Scientist: The target is proteinase inhibitor I13 from Pentapetalae: MVGSSASVETETSPNATTRPRYPPCVSDFCTSPLCCAQGYKYQWPKLVGKSKQQAKAVIEKDNPLVRVVVLPPGAIGLGDFCCNRVYLYVDRNGKTISVPRVG

The starting antibody Fv, with its heavy (H:) and light (L:) chains each numbered sequentially, is: VH: QVQLVQSGAEVKKPGASVKVSCRASGYTSRGPVYSWVRQAPGQGLEWMGWINLYRGTSDYSQKLQGRVTMTTDTSTNTVYMELRTLQSDDTAVYYCARDRVDDDDSSDFPSLGVWGQGTTVTVSS VL: DVVMTQSPLSLPVTLGQPASISCRSSQSLLHYDGDGALNWFQQGPGQSPRRLIYKTSKRSSGVPDRFSGSGSGTDFTLKISRVEAEDVGVYYCMQSLYKPITFGGGTKVEIK

Modelled complex:
């Protein structure tokens, strides 16, 4: 019944088993986090206020396609938008100060 | 090799606007981020902001917020910078510069790897 | 704004001799896990700037290995191991960690 021919509607999670390298940036022509997601989580509103260590661990557990890049407040970042990256803004007390998102 | 070709020189009166174009040529769909940088005569370099060609998202230096608008035309691989309410101290050469000139560029920050030839804008009464 | 201070402002050099340019930032450019956000450019007379170094020490494609960058935190250096005639021009450092992106004031290198 299932065979390879009937799997399109049920394939909501990527079949990846190995975390992609970052760098380099992989955009896959995406312009939004949802495009990148491949069924994985792509934003973490509940991590605001959490420590860098907690946030990084949760993000990388929830999404095997990304690496976390930690930035200080006010850092500009690169606006290229990457499916394999989450910028994590952390204050000097080690607390996450904005919603982490793929990009 | 990617080249960035900018529009020609402009002479403007105070209070006018100028719109400078920057078109990428050559093979590269992987470097979407362009910065604009200006250089007044005999002076150093001043960053104005960046724009993502495909997303249309941008960020401007606070000094120029309200006077600058950056836009894109993806069909021609062109970015634009418009500066309004020109004054004499806006006289400068305006450069576009591109990040991520190839996949080997691993910077997480703007690094301005390729530059256009510059566009001279002269503001005089 | 992060202020980038270069020294010297003018650097006359003899062909074949080394040259060294200093760049100091008003606040540290080190951050947690990120790469360096310090870059070096050369602008020849009448020309557009050309990127020489990014990520503090990585040479751009086509840049000769006589150019090297180093440094950390607030103190950065560009070295030219053996100056050649085409090395004249104004050299700028640029920090791109914090908004706004800022450049040093420039160092004019000329052959004496």
């Amino acid at each position: 019944m299932v065979g390879s021919s009937a799997s399109v509607e049920t394939e909501t999670s990527p079949n990846a088993t190995t975390r992609p390298r970052y760098p380099p940036c992989v955009s896959d022509f995406c312009t939004s986090p949802l495009c990148c997601a491949q069924g994985y989580k792509y934003q973490w509103p509940k991590l605001v206020g959490k420590s860098k260590q907690q946030a990084k661990a949760v993000i990388e557990k929830d999404n095997p396609l990304v690496r976390v890049v930690v930035l200080p407040p006010g850092a500009i970042g690169l606006g290229d938008f990457c499916c394999n990256r989450v910028y994590l803004y952390v204050d000097r007390n080690g607390k996450t100060i904005s919603v982490p998102r793929v990009g | 090799q990617v080249q960035l070709v900018q529009s020609g020189a402009e002479v403007k009166k105070p209070g006018a606007s100028v719109k400078v174009s920057c078109r990428a040529s050559g093979y590269t769909s992987r470097g979407p981020v362009y910065s604009w940088v200006r250089q007044a005569p005999g002076q150093g370099l001043e960053w104005m902001g960046w724009i993502n060609l495909y997303r249309g998202t941008s960020d401007y230096s606070q000094k120029l917020q309200g006077r600058v608008t950056m836009t894109t035309d993806t069909s021609t691989n062109t970015v634009y910078m418009e500066l309004r309410t020109l004054q004499s101290d806006d006289t400068a050469v305006y450069y576009c510069a591109r990040d991520r000139v190839d996949d080997d560029d691993s910077s997480d920050f703007p690094s301005l790897g390729v530059w256009g030839q510059g566009t001279t804008v002269t503001v005089s009464s | 704004d992060v202020v980038m201070t270069q020294s010297p402002l003018s650097l006359p050099v003899t062909l074949g001799q080394p040259a060294s340019i200093s760049c100091r930032s008003s606040q540290s450019l080190l951050h947690y896990d990120g790469d360096g956000a310090l870059n070096w450019f050369q602008q020849g007379p009448g020309q557009s700037p050309r990127r020489l170094i990014y990520k503090t020490s990585k040479r751009s494609s086509g840049v000769p290995d006589r150019f090297s960058g180093s440094g950390s935190g607030t103190d950065f250096t560009l070295k030219i191991s053996r100056v050649e005639a085409e090395d004249v021009g104004v050299y700028y450092c640029m920090q791109s960690l914090y908004k706004p992106i800022t450049f040093g004031g420039g160092t004019k290198v000329e052959i004496k």

Colleague: Everything said here about structures and binding comes from computational prediction, not measurement.

Scientist: What happens in the first trial, with H:D108F and L:Y98I?

Colleague: The pair is predicted to impair binding severely. H:D108 hydrogen-bonds to target Y22, L78 and Y87, partly through backbone atoms, while L:Y98 rests against target P72, G74 and A75. The variant cannot be placed reliably, so neither change can be singled out. The starting design remains the parent sequence.

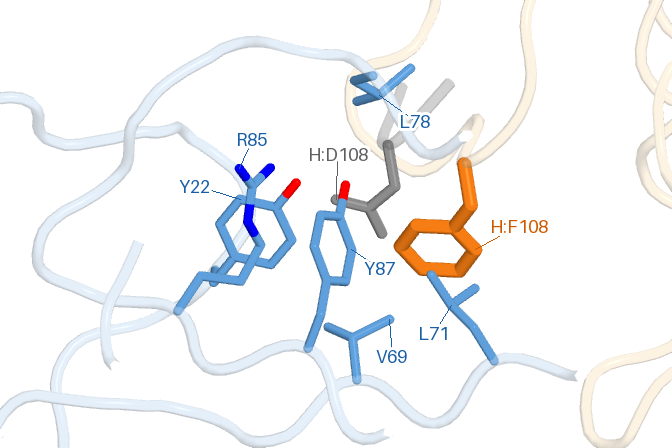
H:D108F near target Y22, V69, L78 and Y87, with the old side chain gray, the new one orange and target residues blue. These views use one predicted model apiece and draw its polar contacts as dashes; only those that persist from model to model count as bonds in the text.

Scientist: What about H:R100G with L:L97F?

Colleague: That variant is far less likely to bind, by the model, and has no dependable pose. Glycine cannot keep the salt bridge from H:R100 to target D80. Phenylalanine might crowd the spot where L:L97 meets target P72 and pairs with the backbone of I76.

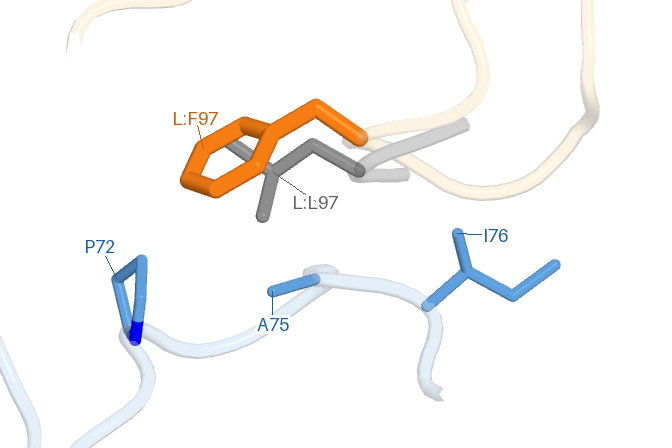
L:L97F beside target P72, A75 and I76.

Scientist: And H:D99E with L:K99T?

Colleague: These are expected to reduce affinity sharply. H:D99 lies against target L78 and L:K99 against target I76. A longer acid or a short, branched threonine may fit these hydrophobic neighbors poorly, but the new arrangement is too uncertain to tell.

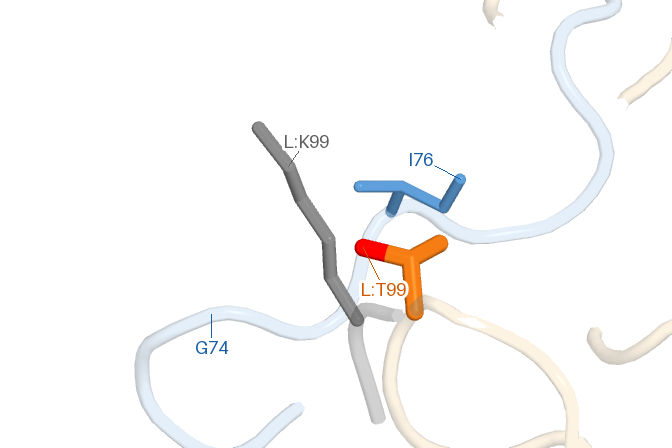
L:K99T beside target G74 and I76.

Scientist: Suppose two leucines go into CDR-H3, H:D108L and H:P110L.

Colleague: Together they are predicted to be harmful, so the parent sequence stands. H:L110 touches target L78 as proline does. H:L108 keeps contact with target Y22 but loses V69 and the hydrogen bonds, perhaps without enough new packing to compensate.

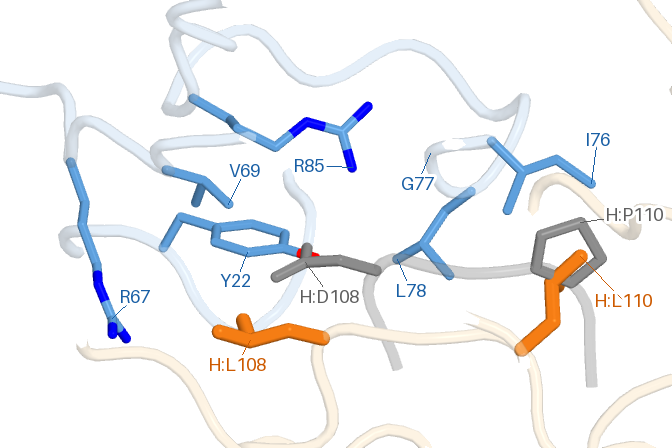
H:D108L and H:P110L with target Y22, R67, V69, I76 and L78.

Scientist: How do H:P32E and L:Y98W fare?

Colleague: They are expected to enhance affinity, and both enter the parent sequence. Position H:32 has no lasting target contact either way. L:W98 keeps an aromatic face against target P72 and G74, though it gives up A75. Elsewhere, H:R100 and H:S107 gain hydrogen bonds to target Y22, and L:L97 loses touch with P72. The benefit may be indirect, and it belongs to the pair.

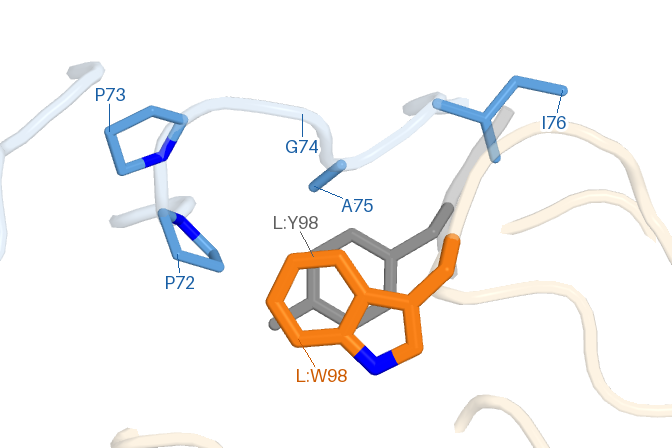
L:Y98W beside the target loop from P72 to I76.

Scientist: What does a trial of H:T57I and L:L38I give?

Colleague: It is predicted to impair binding. Neither position consistently touches the target, before or after. H:V33 gains contact with target L78, but those new bonds to Y22 disappear, as does the contact between H:D105 and target P24. That suggests an indirect effect on the loops.

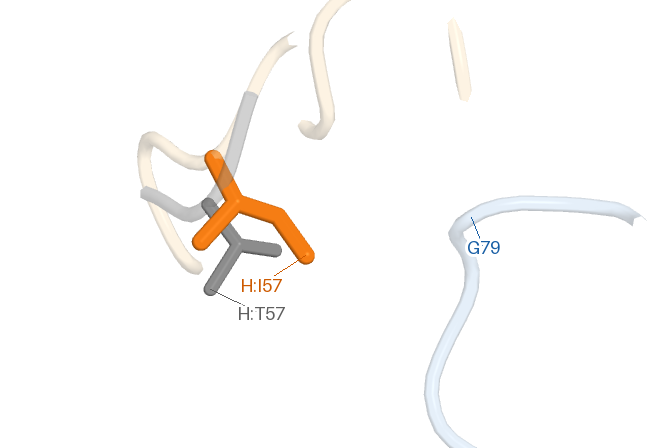
H:T57I near target G79.

Scientist: And if H:T57I comes with H:S58A instead?

Colleague: This variant is also less likely to bind, by the model. Both CDR-H2 positions stay clear of the target, so contacts offer no explanation. H:T57I is the shared suspect, though it is not tested alone.

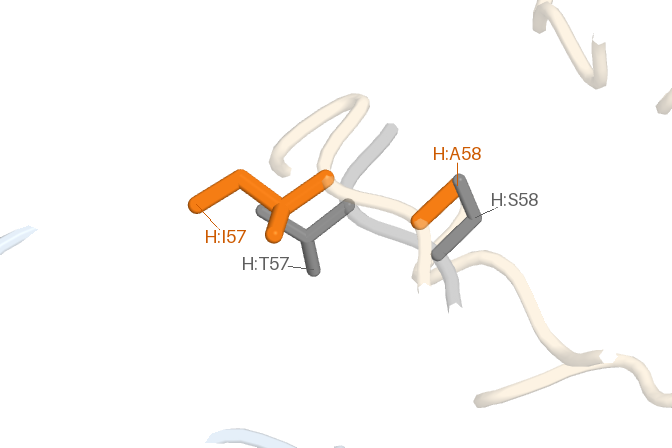
H:T57I and H:S58A, with no target residue close enough to draw.

Scientist: What about aromatics in CDR-H3, H:D105F and H:S107W?

Colleague: They are predicted to be harmless, with no clear benefit, so the parent sequence is unchanged. H:F105 keeps target P24 and adds C25 and a backbone hydrogen bond to R67, while H:D108 gains a salt bridge to target R85. However, H:W107 only grazes target L78, and both its position and H:R100 lose their bonds to Y22. Gains and losses seem to cancel.

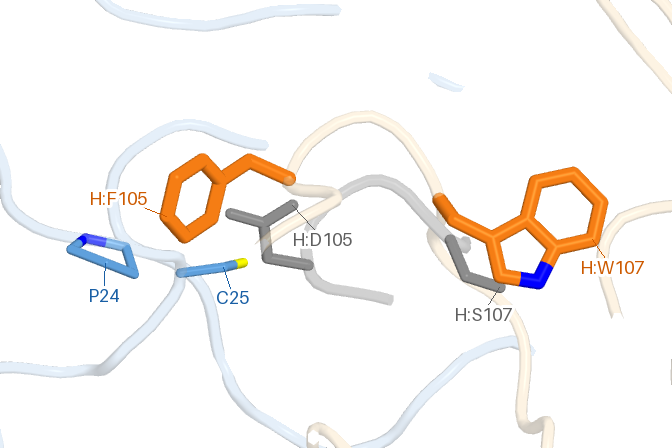
H:D105F and H:S107W near target P24 and C25, with the old binder laid onto the new pose.

Scientist: Next, H:P110L paired with L:L29F?

Colleague: This combination is predicted to improve binding and becomes the parent sequence. H:L110 reaches target I76 as well as L78, a plausible hydrophobic match, while position L:29 stays out of steady contact. The pose shifts, giving H:D108 a salt bridge to target R67 and H:S106 a hydrogen bond to the Y22 backbone, as H:R100 and H:S107 let go of Y22. Either change could drive this.

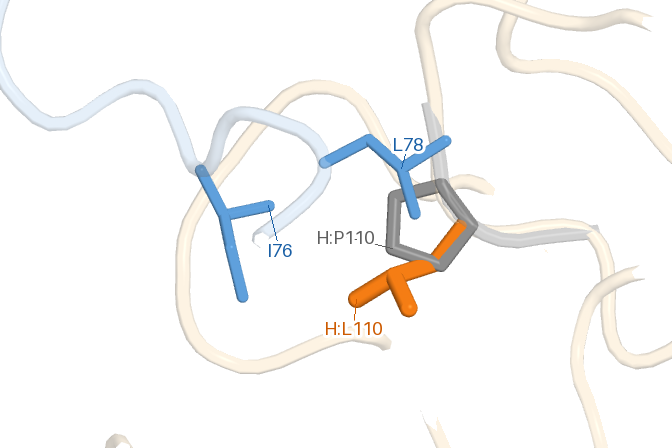
H:P110L beside target I76 and L78, with the old binder laid onto the new pose.

Scientist: What follows from H:R100K and H:L110Q?

Colleague: Affinity is expected to stay about the same, and neither is kept. Lysine only brushes target D80, where arginine forms a salt bridge. Glutamine gives up target I76 but stays against L78 and hydrogen-bonds to its backbone, which may offset the losses.

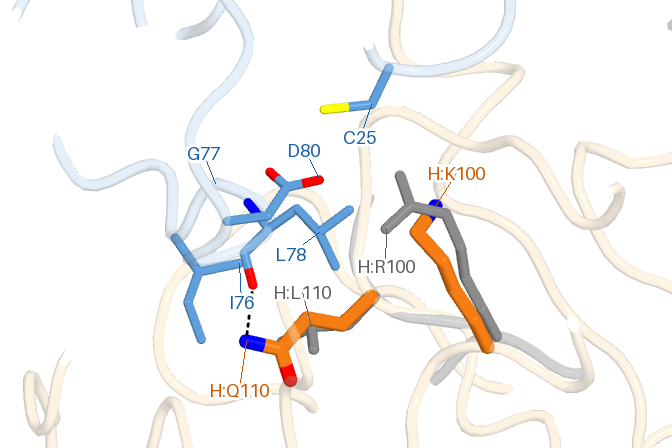
H:L110Q and H:R100K with target I76, G77, L78 and D80.

Scientist: How about H:R30L with H:N52H?

Colleague: The model makes this variant less likely to bind. Position H:30 touches target F29 with either side chain. Histidine at H:52 leans on target D80 instead of making asparagine's hydrogen bond to the G79 backbone, and H:D99 loses target L78. The missing bond is a possible cause.

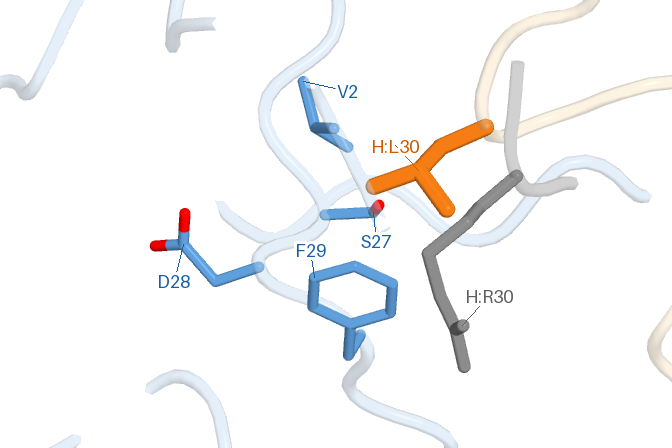
H:R30L near target S27, D28 and F29.

Scientist: Two conservative changes, then: L:D35E and L:L97V?

Colleague: They are predicted to be very harmful. L:D35 forms a salt bridge with target R21 and a hydrogen bond with Y22, and glutamate holds neither despite having the same charge. L:V97 keeps leucine's contacts with target P72 and I76. The pose moves, and H:R100 loses its salt bridge to target D80. Side-chain length may matter as much as charge here.

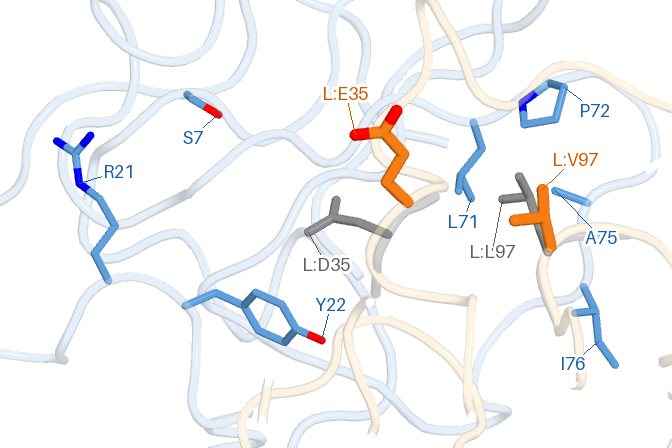
L:L97V and L:D35E with target R21, Y22, P72 and I76.

Scientist: What do L:Y32D and L:K99L do?

Colleague: A large drop in affinity is expected. L:Y32 covers target V70, L71, P72 and V90. Aspartate gains a salt bridge to target K52 but keeps only V70 from that patch, probably a poor exchange. L:L99 still touches target I76 but lacks the backbone bond to G74. In the shifted pose, H:W47 and H:L110 both lose I76.

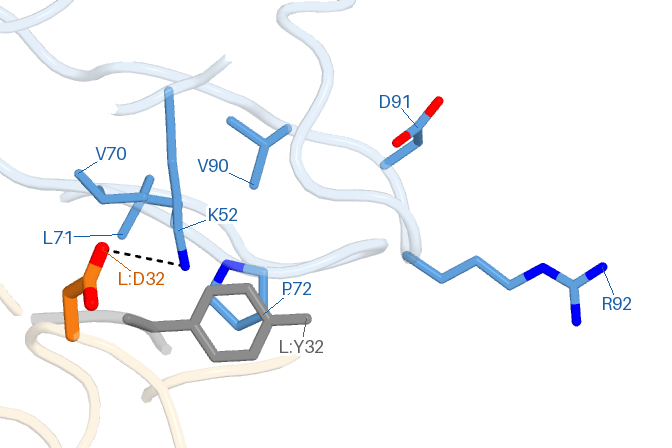
L:Y32D among target K52, V70, L71, P72 and V90.

Scientist: What about H:D108L again, now with H:L110I?

Colleague: This pair is predicted to be helpful, and both join the parent sequence. H:L108 gives up aspartate's salt bridges to target R67 and R85 and nestles against Y22, P23, R67 and V69. H:I110 retains target L78 but not I76. As the pose shifts, H:W50 gains target G77 and L78, with a hydrogen bond to the G77 backbone, while H:V33 loses L78 through D80. Leucine at H:108 makes broader contact than in its earlier trial, so its value probably depends on the surrounding residues and pose.

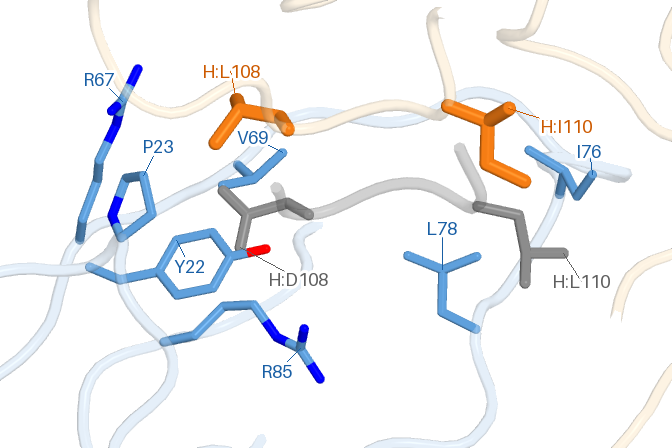
H:D108L and H:L110I with target Y22, P23, R67, V69 and L78.

Scientist: And H:F109R with L:L97W?

Colleague: They are predicted to impair binding greatly. H:F109 lies against target L71, and arginine trades that for a hydrogen bond to the I76 backbone. L:W97 keeps leucine's contacts and adds L71, but H:S106 loses target P23 and H:L108 loses R67. Despite new contacts from CDR-H2, a charge in this hydrophobic area may be costly, as may tryptophan's bulk.

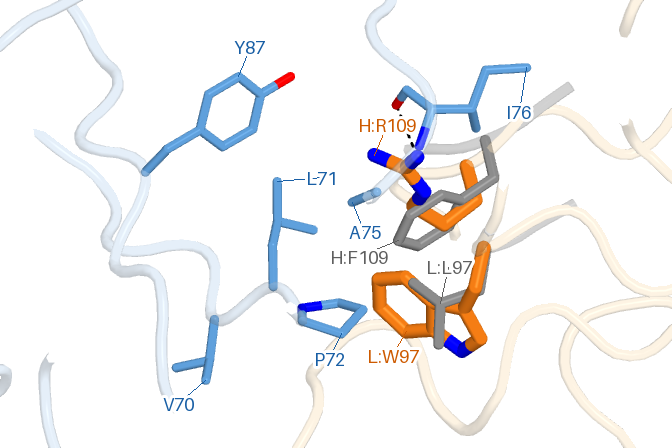
L:L97W and H:F109R near target L71, P72 and I76.

Scientist: What happens with H:L108F and L:D33F?

Colleague: Binding becomes much less likely, by the model, and no trustworthy complex emerges. H:L108 sits among target Y22, P23, R67 and V69, where a ring might not fit. L:D33 touches target V69 and V70 and hydrogen-bonds to the V70 backbone through both its backbone and its side chain. Phenylalanine cannot supply that side-chain bond.

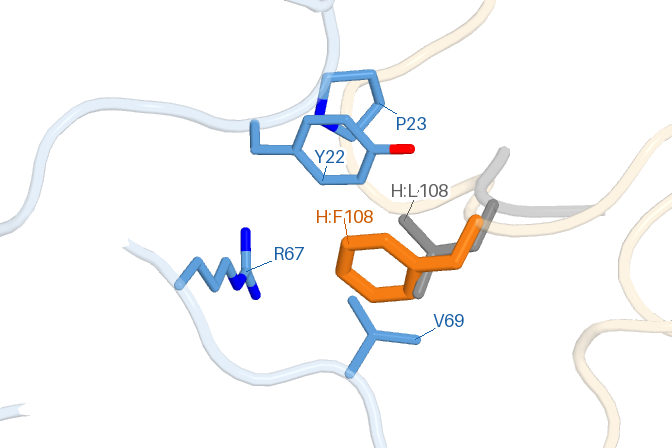
H:L108F among target Y22, P23, R67 and V69.

Scientist: How do L:H31K and L:Y32R turn out?

Colleague: They are expected to reduce affinity drastically, leaving the pose unresolved. In the parent sequence, L:H31 hydrogen-bonds to target K52 and the R92 backbone, and L:Y32 covers the hydrophobic patch around target V70. Positive charges near K52 and R92 could be repelled, and the aromatic cover is gone too.

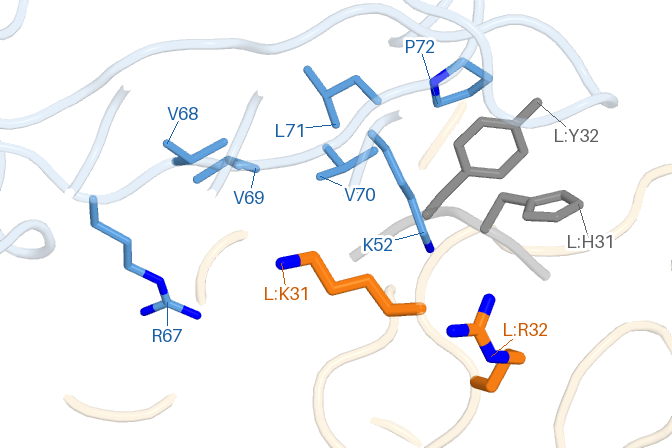
L:Y32R and L:H31K near target K52, V70, L71 and P72, with the variant laid onto the earlier design's pose.

Scientist: And L:S96T with L:L97I?

Colleague: These are predicted to be harmful. Position L:96 just skims target I76 either way, and L:I97 keeps the P72 contact and the backbone bond to I76. The contacts do not explain the decline.

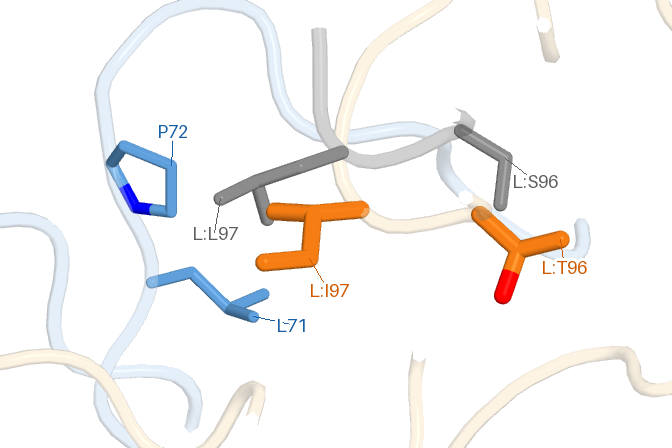
L:L97I and L:S96T near target L71 and P72.

Scientist: Which design comes out best overall?

Colleague: The one carrying H:P32E, H:D108L, H:P110I, L:L29F and L:Y98W relative to the start. It is far more likely to bind, by the model, and its interface is predicted with confidence. Its sequence is: VH: QVQLVQSGAEVKKPGASVKVSCRASGYTSRGEVYSWVRQAPGQGLEWMGWINLYRGTSDYSQKLQGRVTMTTDTSTNTVYMELRTLQSDDTAVYYCARDRVDDDDSSLFISLGVWGQGTTVTVSS VL: DVVMTQSPLSLPVTLGQPASISCRSSQSFLHYDGDGALNWFQQGPGQSPRRLIYKTSKRSSGVPDRFSGSGSGTDFTLKISRVEAEDVGVYYCMQSLWKPITFGGGTKVEIK

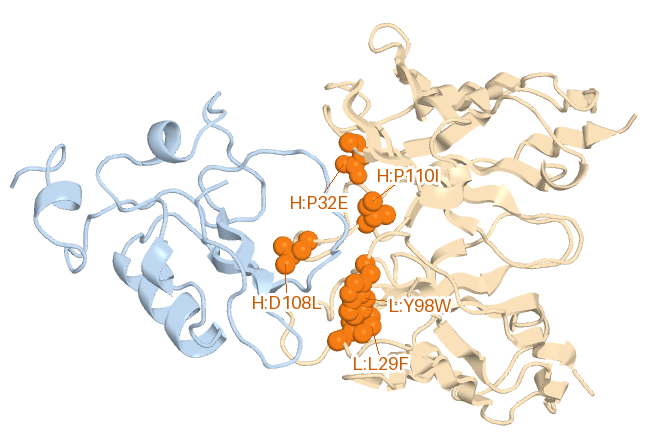
The whole final complex, with the target pale blue, the binder pale orange and side chains that differ from the start as orange spheres.

Scientist: So what does this target want from a binder?

Colleague: The predictions favor hydrophobic cover along target V69 to L78, secured by hydrogen bonds to its backbone. Aromatics carry much of that cover: L:Y32 over target V70, L71, P72 and V90, H:F109 on L71, L:W98 on P72, and H:W47 and H:W50 around I76 to L78. Medium aliphatic side chains fill the rest, with H:L108 among target Y22, P23, R67 and V69, H:I110 on L78, L:L97 on P72 and L:I101 on I76. The polar anchors are L:H31 to target K52 and R92, L:D33 to V70, H:W50 to G77, and the backbones of L:L97 and L:K99 to I76 and G74.

The predictions disfavor charges at L:32 or H:109, phenylalanine at H:108 or L:33, lengthening L:D35, and every replacement tried for L:L97 or L:K99. Since all the changes come in pairs, these warnings are inferences about the individual positions.